The target is a cupin type-2 domain-containing protein from Pusillimonas.

Target sequence: MNGFKVRRIEDAEYVSYGPKSDLRVLIGDARQSTPIRTALQTCQPGYDVPFHCHPYIEYLIVLEGSAEFRIEDDGVQTVVAKKGDTVELHPGVWHAFTTSPTEVTQLLGIHISSERIVNYKPDVKIDSRGFRIEG

Starting binder sequence: GIEQEYRGAMATINGTLSSGLFSPVFVSQLRQVRDYVQLAMRRVRRAIRRGASAEEIGRAKRRARRAMAFALNQIAKEIIRMS

Folding the sequences together gives this model.
């Protein structure tokens, strides 16, 4: 029984969103054994993430590149987050983003929940793990 | 008015949180939802206290009402899922 654990990135759950984006789950598992979940998302230039929200707080930290967020807050608010910025999204706040048209963007998503729950608009399909299916 | 709506929503939310009937995961999420409802309502009260425009107060009220509606919907969904 160890008082610590190293989660190796090569062992992280990998999710492909086709040729333009992927996601690696850094904290979290199917047993929901962690108090938060985090994922590292890598996006090729101009990648678009459709509107979604969560029943918990999400922090999105821009580690590389930039993203233009569209956030539903009594109408759609538009804001650009650049490297080093954090976007804080409260429960039920719908948001979408499009990444830099010229650079690879890396985002660290932090979900304040042991369970991944993502609400999409009705036309978005999800797999059995709750990840978006493109196309 | 919105103060009465808020009292009702908070009674439901707090009753749900204290019931002992819901999973730790749902309780953690609902506490975060409650915190946002409270924040949104504090902003309504601040806008009124500072004599903000009717438009600014209206926006704050709409935001608070959406947060309350989201909270109540999350509770209803969870009750249905558990049944």

All structures and binding effects described here are predictions; none has been measured.

## Variant 1: positions 36 and 66

With binder tyrosine 36 changed to histidine and arginine 66 to proline, the target is predicted to be engaged about as well as by the starting design, our first template. In helix 2, Tyr36 lies against the target's His90, Pro91 and Val93. Histidine gives up Val93 but hydrogen-bonds to His90. In helix 3, proline forfeits the salt bridge to target Asp74, while binder Arg62 adds packing there. These changes may offset one another, and neither swap is kept.

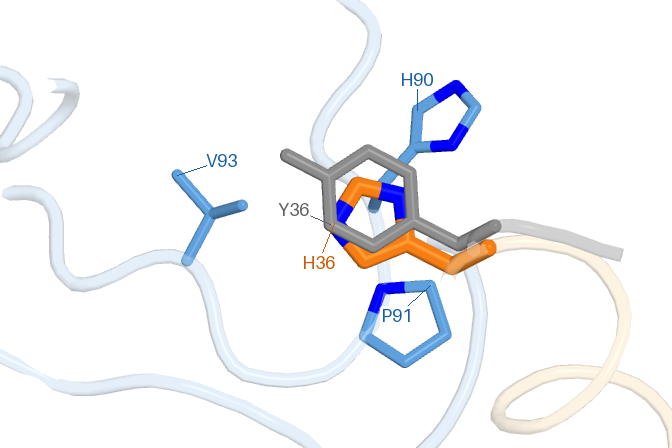
Tyrosine 36 to histidine near target His90, Pro91 and Val93, with the old side chain gray, the new one orange and target residues blue. Here and below, any dashes link polar atoms that lie close in one sampled model; the text goes by what most predictions agree on, which may be fewer bonds.

## Variant 2: position 59

Should arginine 59 to leucine be adopted, the target is expected to be held more weakly. Both side chains touch target Asp74 from helix 3, so the contacts alone do not explain the loss. A positive charge probably suits this acidic loop better than a hydrocarbon does. Arg59 stays.

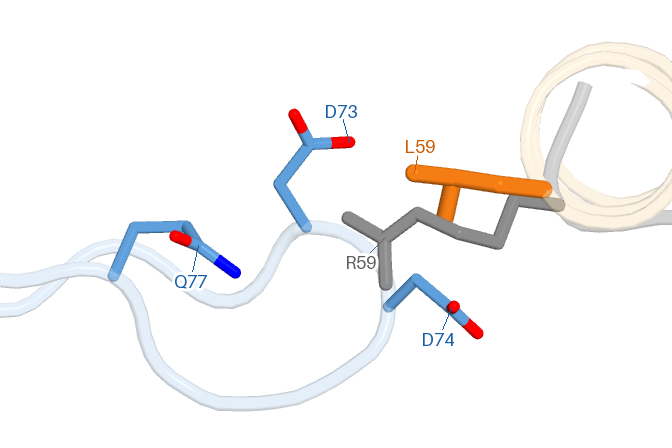
Arginine 59 to leucine, with target Asp73, Asp74 and Gln77.

## Variant 3: position 32

The prediction for glutamine 32 to phenylalanine is a large loss. The binder's Gln32, in helix 2, nestles against target Tyr56, Ile57 and Ile112 and hydrogen-bonds to the backbone of both isoleucines. Phenylalanine is bulkier and cannot make those bonds, which may be why no reliable complex emerges. The template is unchanged.

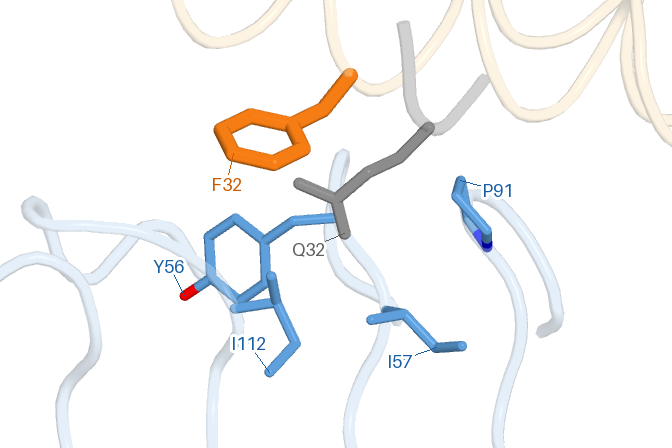
Glutamine 32 to phenylalanine, with target Tyr56, Ile57, Pro91 and Ile112.

## Variant 4: position 25

With valine 25 changed to isoleucine, modelled binding is about as good as the template's. Val25, in helix 2, only grazes the target's Gln32, Ser113, Ser114 and Glu115. The longer isoleucine settles against Ser114, but a little more hydrocarbon on this polar surface seems to be worth little. Valine is retained.

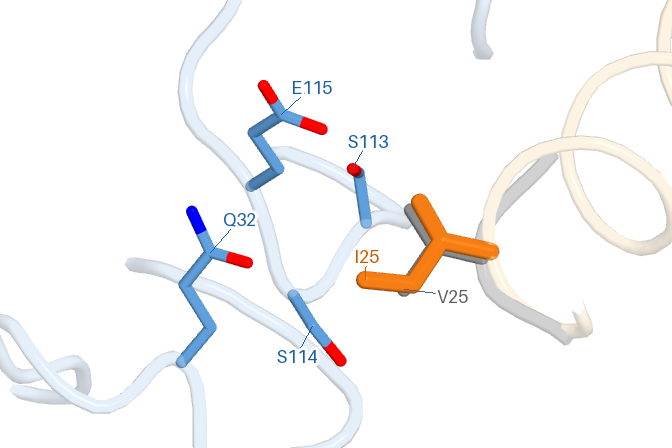
Valine 25 to isoleucine, with target Gln32, Ser113, Ser114 and Glu115.

## Variant 5: position 66

If arginine 66 is changed to methionine, the predicted hold on the target stays about the same. Methionine loses the salt bridge to target Asp74 and finds no lasting contact of its own. The bridge appears dispensable here, perhaps because binder Arg62 also pairs with Asp74. The swap is not carried forward.

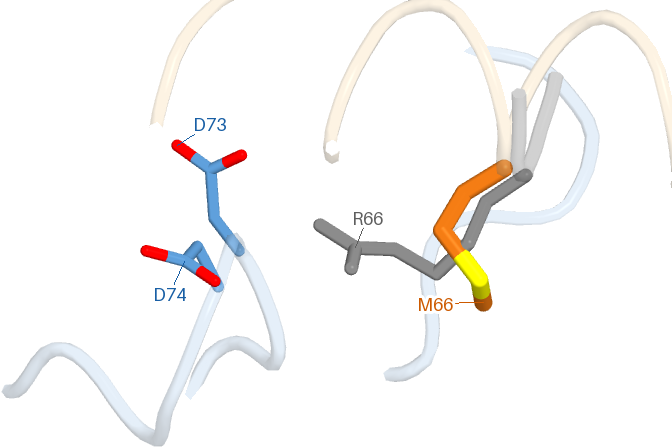
Arginine 66 to methionine, with target Asp73 and Asp74.

## Variant 6: position 29

For glutamine 29 to tyrosine, the computed result is a steep loss. Gln29, in helix 2, rests on target Tyr56 and hydrogen-bonds to Ser113. With tyrosine, the binder has no dependable placement on the target, plausibly because the rigid ring needs more room than the site offers. The template stands.

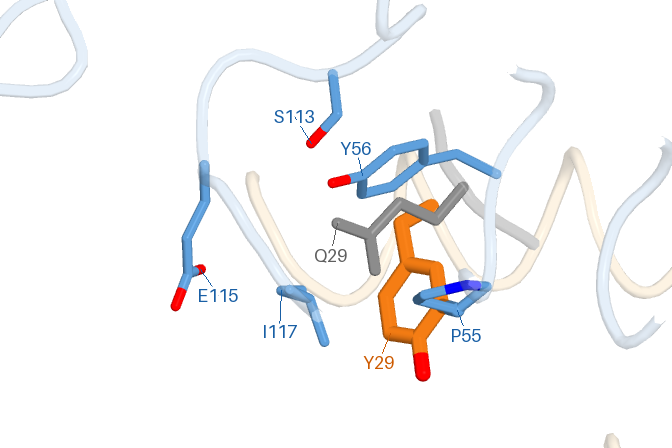
Glutamine 29 to tyrosine, with target Pro55, Tyr56, Ser113, Glu115 and Ile117.

## Variant 7: position 25

With valine 25 changed to lysine, the target is predicted to be engaged less well than by the template. Where valine hardly reaches the target, lysine touches and hydrogen-bonds to the target's Gln32. Meanwhile, binder Gln29 loses its bond to target Ser113. The cause of the decline is uncertain, but adding a hydrogen bond evidently does not guarantee a gain. Val25 stays.

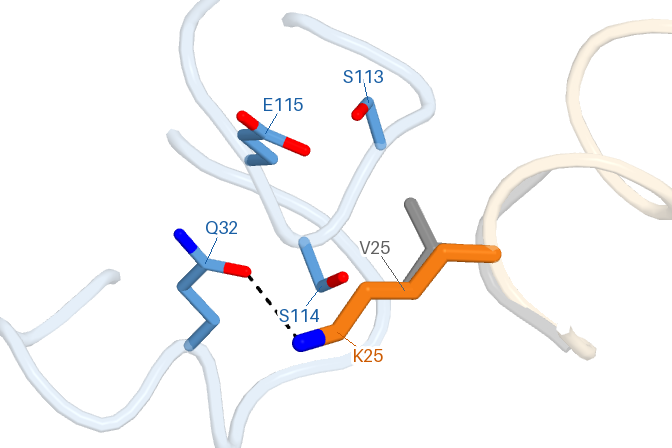
Valine 25 to lysine, with target Gln32, Ser113, Ser114 and Glu115.

## Variant 8: position 33

Should valine 33 to glutamine be adopted, the target is expected to be held more tightly. Val33, in helix 2, simply leans on target Pro91. Glutamine preserves that contact and extends to hydrogen-bond with the backbone of Pro55. Proline's backbone carbonyl can accept a bond from a side-chain amide, and satisfying it probably supplies the gain. This variant becomes the template.

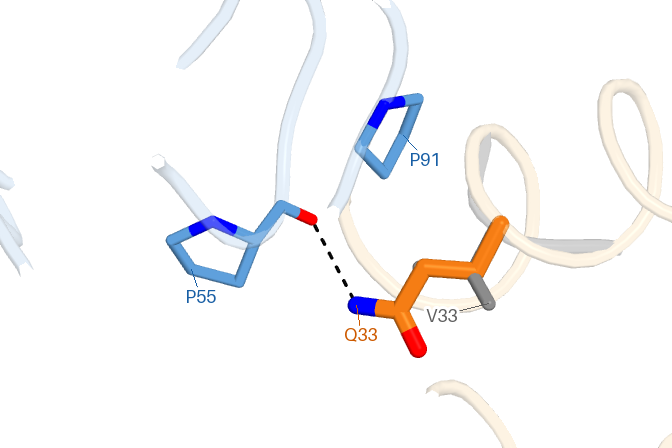
Valine 33 to glutamine, with target Pro55 and Pro91.

## Variant 9: positions 63 and 66

The prediction for arginine 63 to valine with arginine 66 to methionine is a large loss. The swaps remove helix 3's salt bridges from Arg63 to target Asp73 and from Arg66 to Asp74, and no credible complex remains. Met66 alone was tolerated in the earlier template, so suspicion falls on Val63 or on losing both charges together. Neither swap is kept.

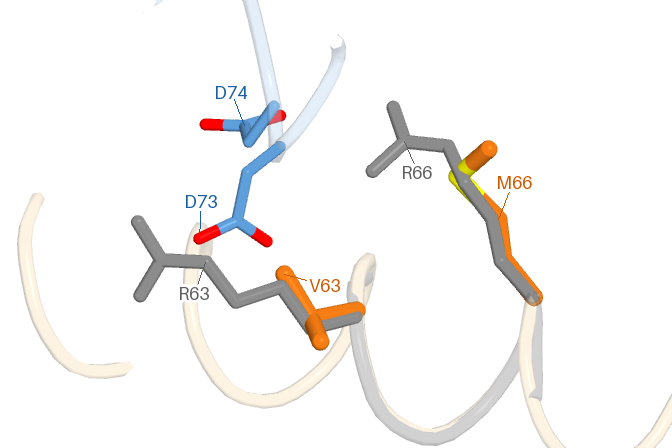
Arginine 63 to valine and arginine 66 to methionine, laid onto the earlier design's pose, with target Asp73 and Asp74.

## Variant 10: positions 29 and 69

With glutamine 29 changed to alanine and alanine 69 to aspartate, the target is engaged better in the model. Ala29 trades glutamine's contacts with target Tyr56 and Ser113 for one with Pro55. Binder Val25 now meets target Glu115, while binder Tyr36 slips off Val93. Position 69, in helix 3, has no persistent target contact before or after. A small residue at 29 may let helix 2 sit more comfortably, though the swaps cannot be credited separately. Both enter the template.

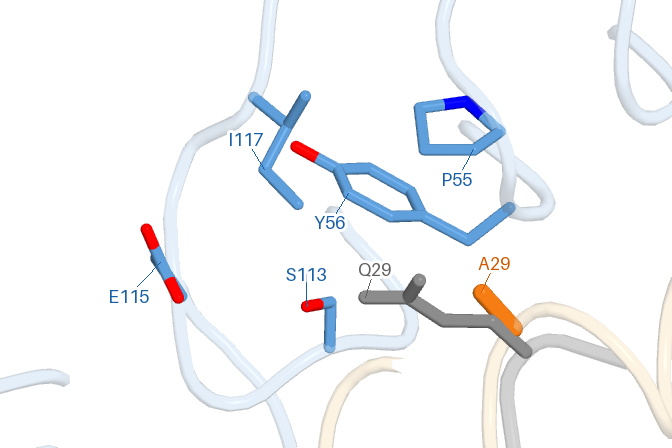
Glutamine 29 to alanine, with target Pro55, Tyr56, Ser113, Glu115 and Ile117.

## Variant 11: positions 36 and 66

If tyrosine 36 is changed to valine and arginine 66 to histidine, the predicted hold is far weaker. The template's contacts from Tyr36 to target His90 and Pro91, and from Arg66 to Asp74, give way to an uncertain arrangement. Variant 1 tolerated changes at both positions but kept a flat, polar ring at 36, so the missing ring is a possible cause. Both swaps are dropped.

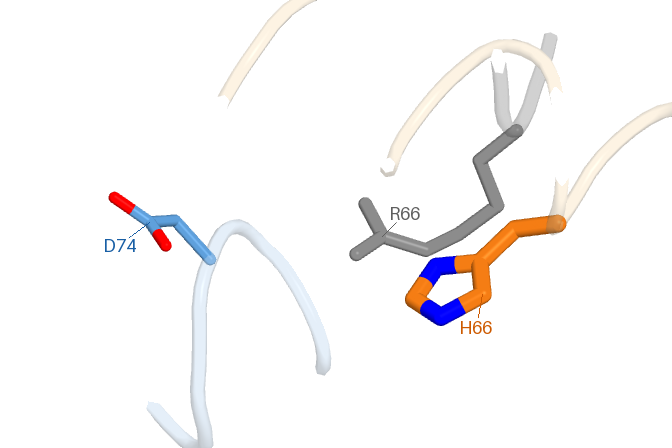
Arginine 66 to histidine, with target Asp74.

## Variant 12: positions 28 and 32

For serine 28 to glutamine with glutamine 32 to isoleucine, the computed result is a severe loss. Ser28, in helix 2, only brushes target Ile112, whereas Gln28 bonds to the backbone of target Pro35. Binder Ile32 keeps glutamine's packing partners and adds Pro91, but cannot bond to the backbone of Ile57 or Ile112. Binder Arg63 also loses packing on Asp73, and Arg66 its bridge to Asp74. Packing seems a poor substitute for the backbone bonds, although Gln28 may share the blame. The template stands.

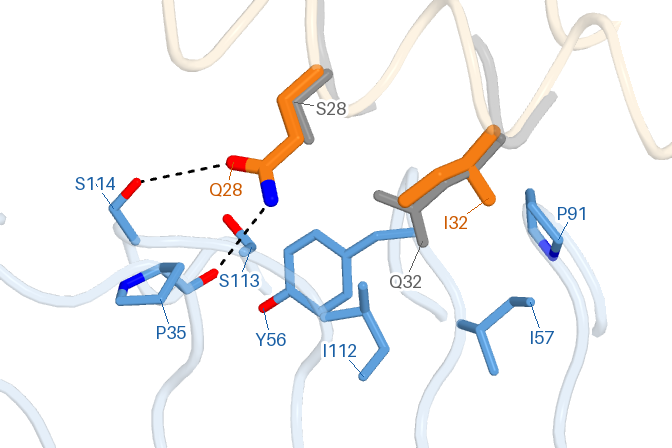
Glutamine 32 to isoleucine and serine 28 to glutamine, with target residues including Pro35, Tyr56, Ile57 and Ile112.

## Variant 13: positions 28 and 63

With serine 28 changed to asparagine and arginine 63 to lysine, the target is predicted to be engaged better than by the template. Asn28 turns a glancing contact into a hydrogen bond with the backbone of target Ile112. Lys63 preserves the salt bridge to Asp73 and also touches Asp74. Elsewhere in the binder, Tyr36 regains Val93 and Arg59 bonds to the Asp73 backbone, while Arg66 loses its bridge to Asp74. Either swap could be responsible for the gain, and both are carried forward.

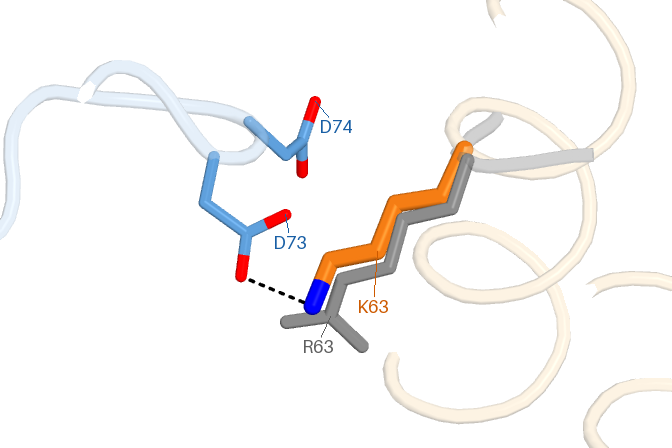
Arginine 63 to lysine, with target Asp73 and Asp74.

## Variant 14: position 66

Should arginine 66 to leucine be adopted, the target is expected to be held more weakly. In this template, Arg66 hydrogen-bonds to the backbone of target Gly92. Leucine makes no lasting contact, and binder Arg59 loses its backbone bonds to Asp73 and Asp74 along with its salt bridge to Asp74. Methionine was tolerated earlier, so the cost may reflect arginine's new role or leucine's branched shape. Arg66 stays.

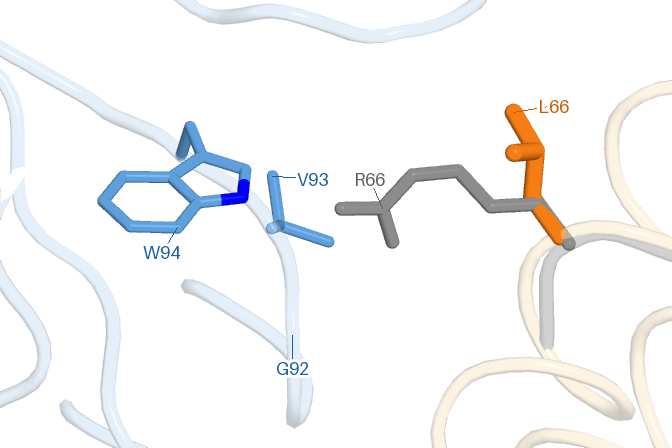
Arginine 66 to leucine, with target Gly92, Val93 and Trp94.

## Variant 15: positions 25 and 29

The prediction for valine 25 to isoleucine with alanine 29 to glutamate is a large loss. The binder shifts, position 25 leaves target Glu115, and position 29 leaves Pro55. Ile25 alone was harmless in the starting design, making Glu29 the likelier cause, perhaps through placing a negative charge near Pro55 and the acidic Glu115. Neither swap is kept.

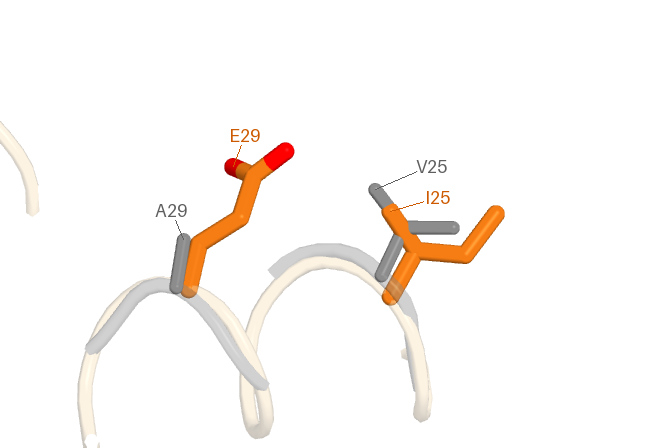
Valine 25 to isoleucine and alanine 29 to glutamate, with the old binder laid onto the new pose and no target residue near enough to draw.

## Variant 16: positions 32 and 66

With glutamine 32 changed to threonine and arginine 66 to tyrosine, modelled binding is far worse. The swaps remove the side chains that bond to the target backbone at Ile57, Ile112 and Gly92, and the binder finds no convincing placement. Threonine is polar but probably too short to stand in for glutamine, although Tyr66 may also contribute. The template is unchanged.

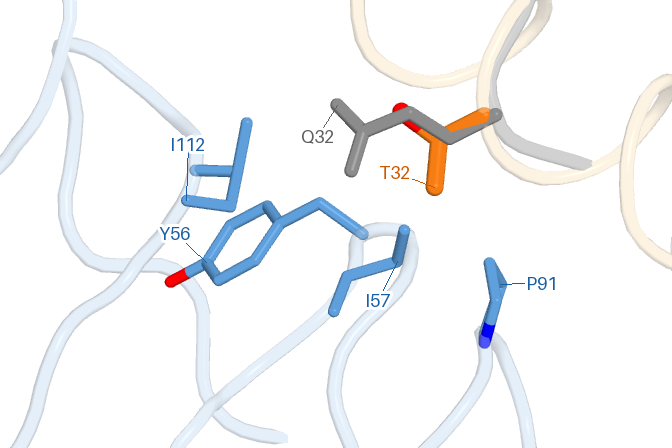
Glutamine 32 to threonine, laid onto the earlier design's pose, with target Tyr56, Ile57, Pro91 and Ile112.

## Variant 17: positions 36 and 63

If tyrosine 36 is changed to isoleucine and lysine 63 to glutamate, the predicted hold is much weaker. Isoleucine removes the ring that covers target His90, Pro91 and Val93, while glutamate puts a negative charge where lysine pairs with Asp73. No trustworthy complex results. Lost packing and charge repulsion are both plausible causes, and both swaps are dropped.

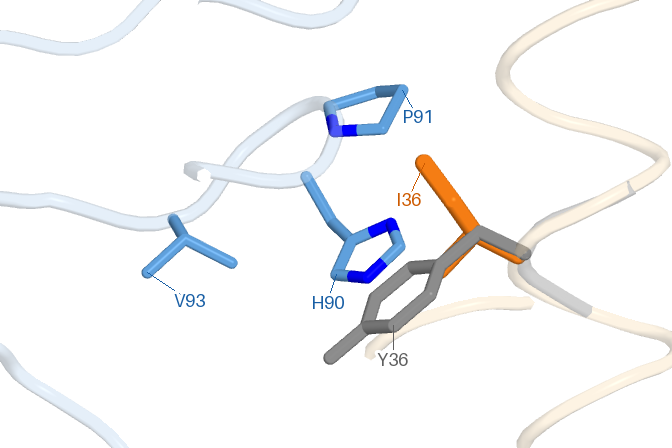
Tyrosine 36 to isoleucine, laid onto the earlier design's pose, with target His90, Pro91 and Val93.

## Variant 18: positions 59 and 70

For arginine 59 to glutamate with phenylalanine 70 to isoleucine, the computed result is a large loss. In the template, Arg59 bonds to the backbone of target Asp73 and Asp74 and forms a salt bridge with Asp74. Phe70, in helix 3, lies across target Pro55, Pro91 and Gly92. The variant has no well-defined bound position. Glutamate probably repels the aspartates, and isoleucine may cover the prolines less well than a flat ring. The template stands.

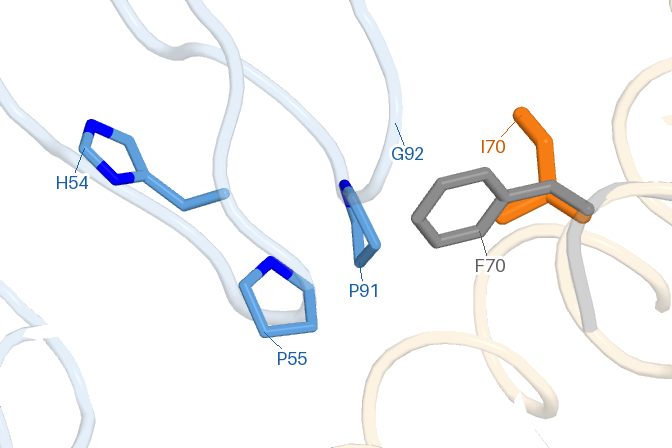
Phenylalanine 70 to isoleucine, laid onto the earlier design's pose, with target His54, Pro55, Pro91 and Gly92.

## Variant 19: positions 33 and 59

With glutamine 33 changed to methionine and arginine 59 to leucine, the target is predicted to be engaged less well. Met33 touches target Pro55 and Pro91 but lacks the backbone bond to Pro55. Leu59 touches Asp74 without arginine's hydrogen bonds or salt bridge, and binder Gln32 loses its packing against Ile57. Leu59 was already unfavorable alone, so the share due to Met33 is unknown. Neither is kept.

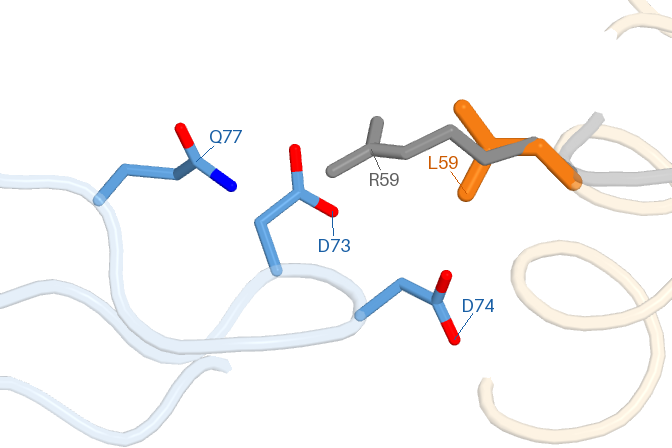
Arginine 59 to leucine, with target Asp73, Asp74 and Gln77.

## The final design

Variant 13 is the best design overall, with a confidently modelled interface and predicted binding far better than at the start. It differs from the starting binder by Asn28, Ala29, Gln33, Lys63 and Asp69.

Final sequence: GIEQEYRGAMATINGTLSSGLFSPVFVNALRQQRDYVQLAMRRVRRAIRRGASAEEIGRAKRKARRAMDFALNQIAKEIIRMS

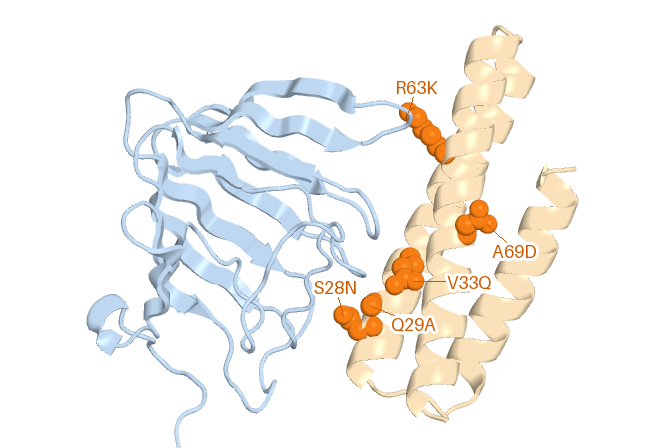
The final complex, with the target pale blue, the binder pale orange and side chains that differ from the start as orange spheres.

## What the target wants

On binder helix 2, the predictions favor amides that reach the target's backbone: Gln32 for Ile57 and Ile112, Gln33 for Pro55, and Asn28 for Ile112. Every variant replacing Gln32 fares far worse, and Gln33 is the only gain traced to a single swap. Alanine suits position 29 beside target Pro55, and valine suffices at 25.

On helix 3, the predictions favor positive side chains at 59, 62 and 63, facing target Asp73 and Asp74. Position 66 is more forgiving at first, but arginine is preferred to leucine once it bonds to target Gly92. Rings at binder positions 36 and 70 cover the surface around target Pro91, although they are only ever changed alongside other residues.

The predictions argue against aromatic bulk at 29 or 32, lysine at 25 and leucine at 59. With less certainty, because the evidence comes from paired swaps, they also disfavor glutamate at 29, 59 or 63, valine at 63, and branched aliphatic side chains in place of either ring.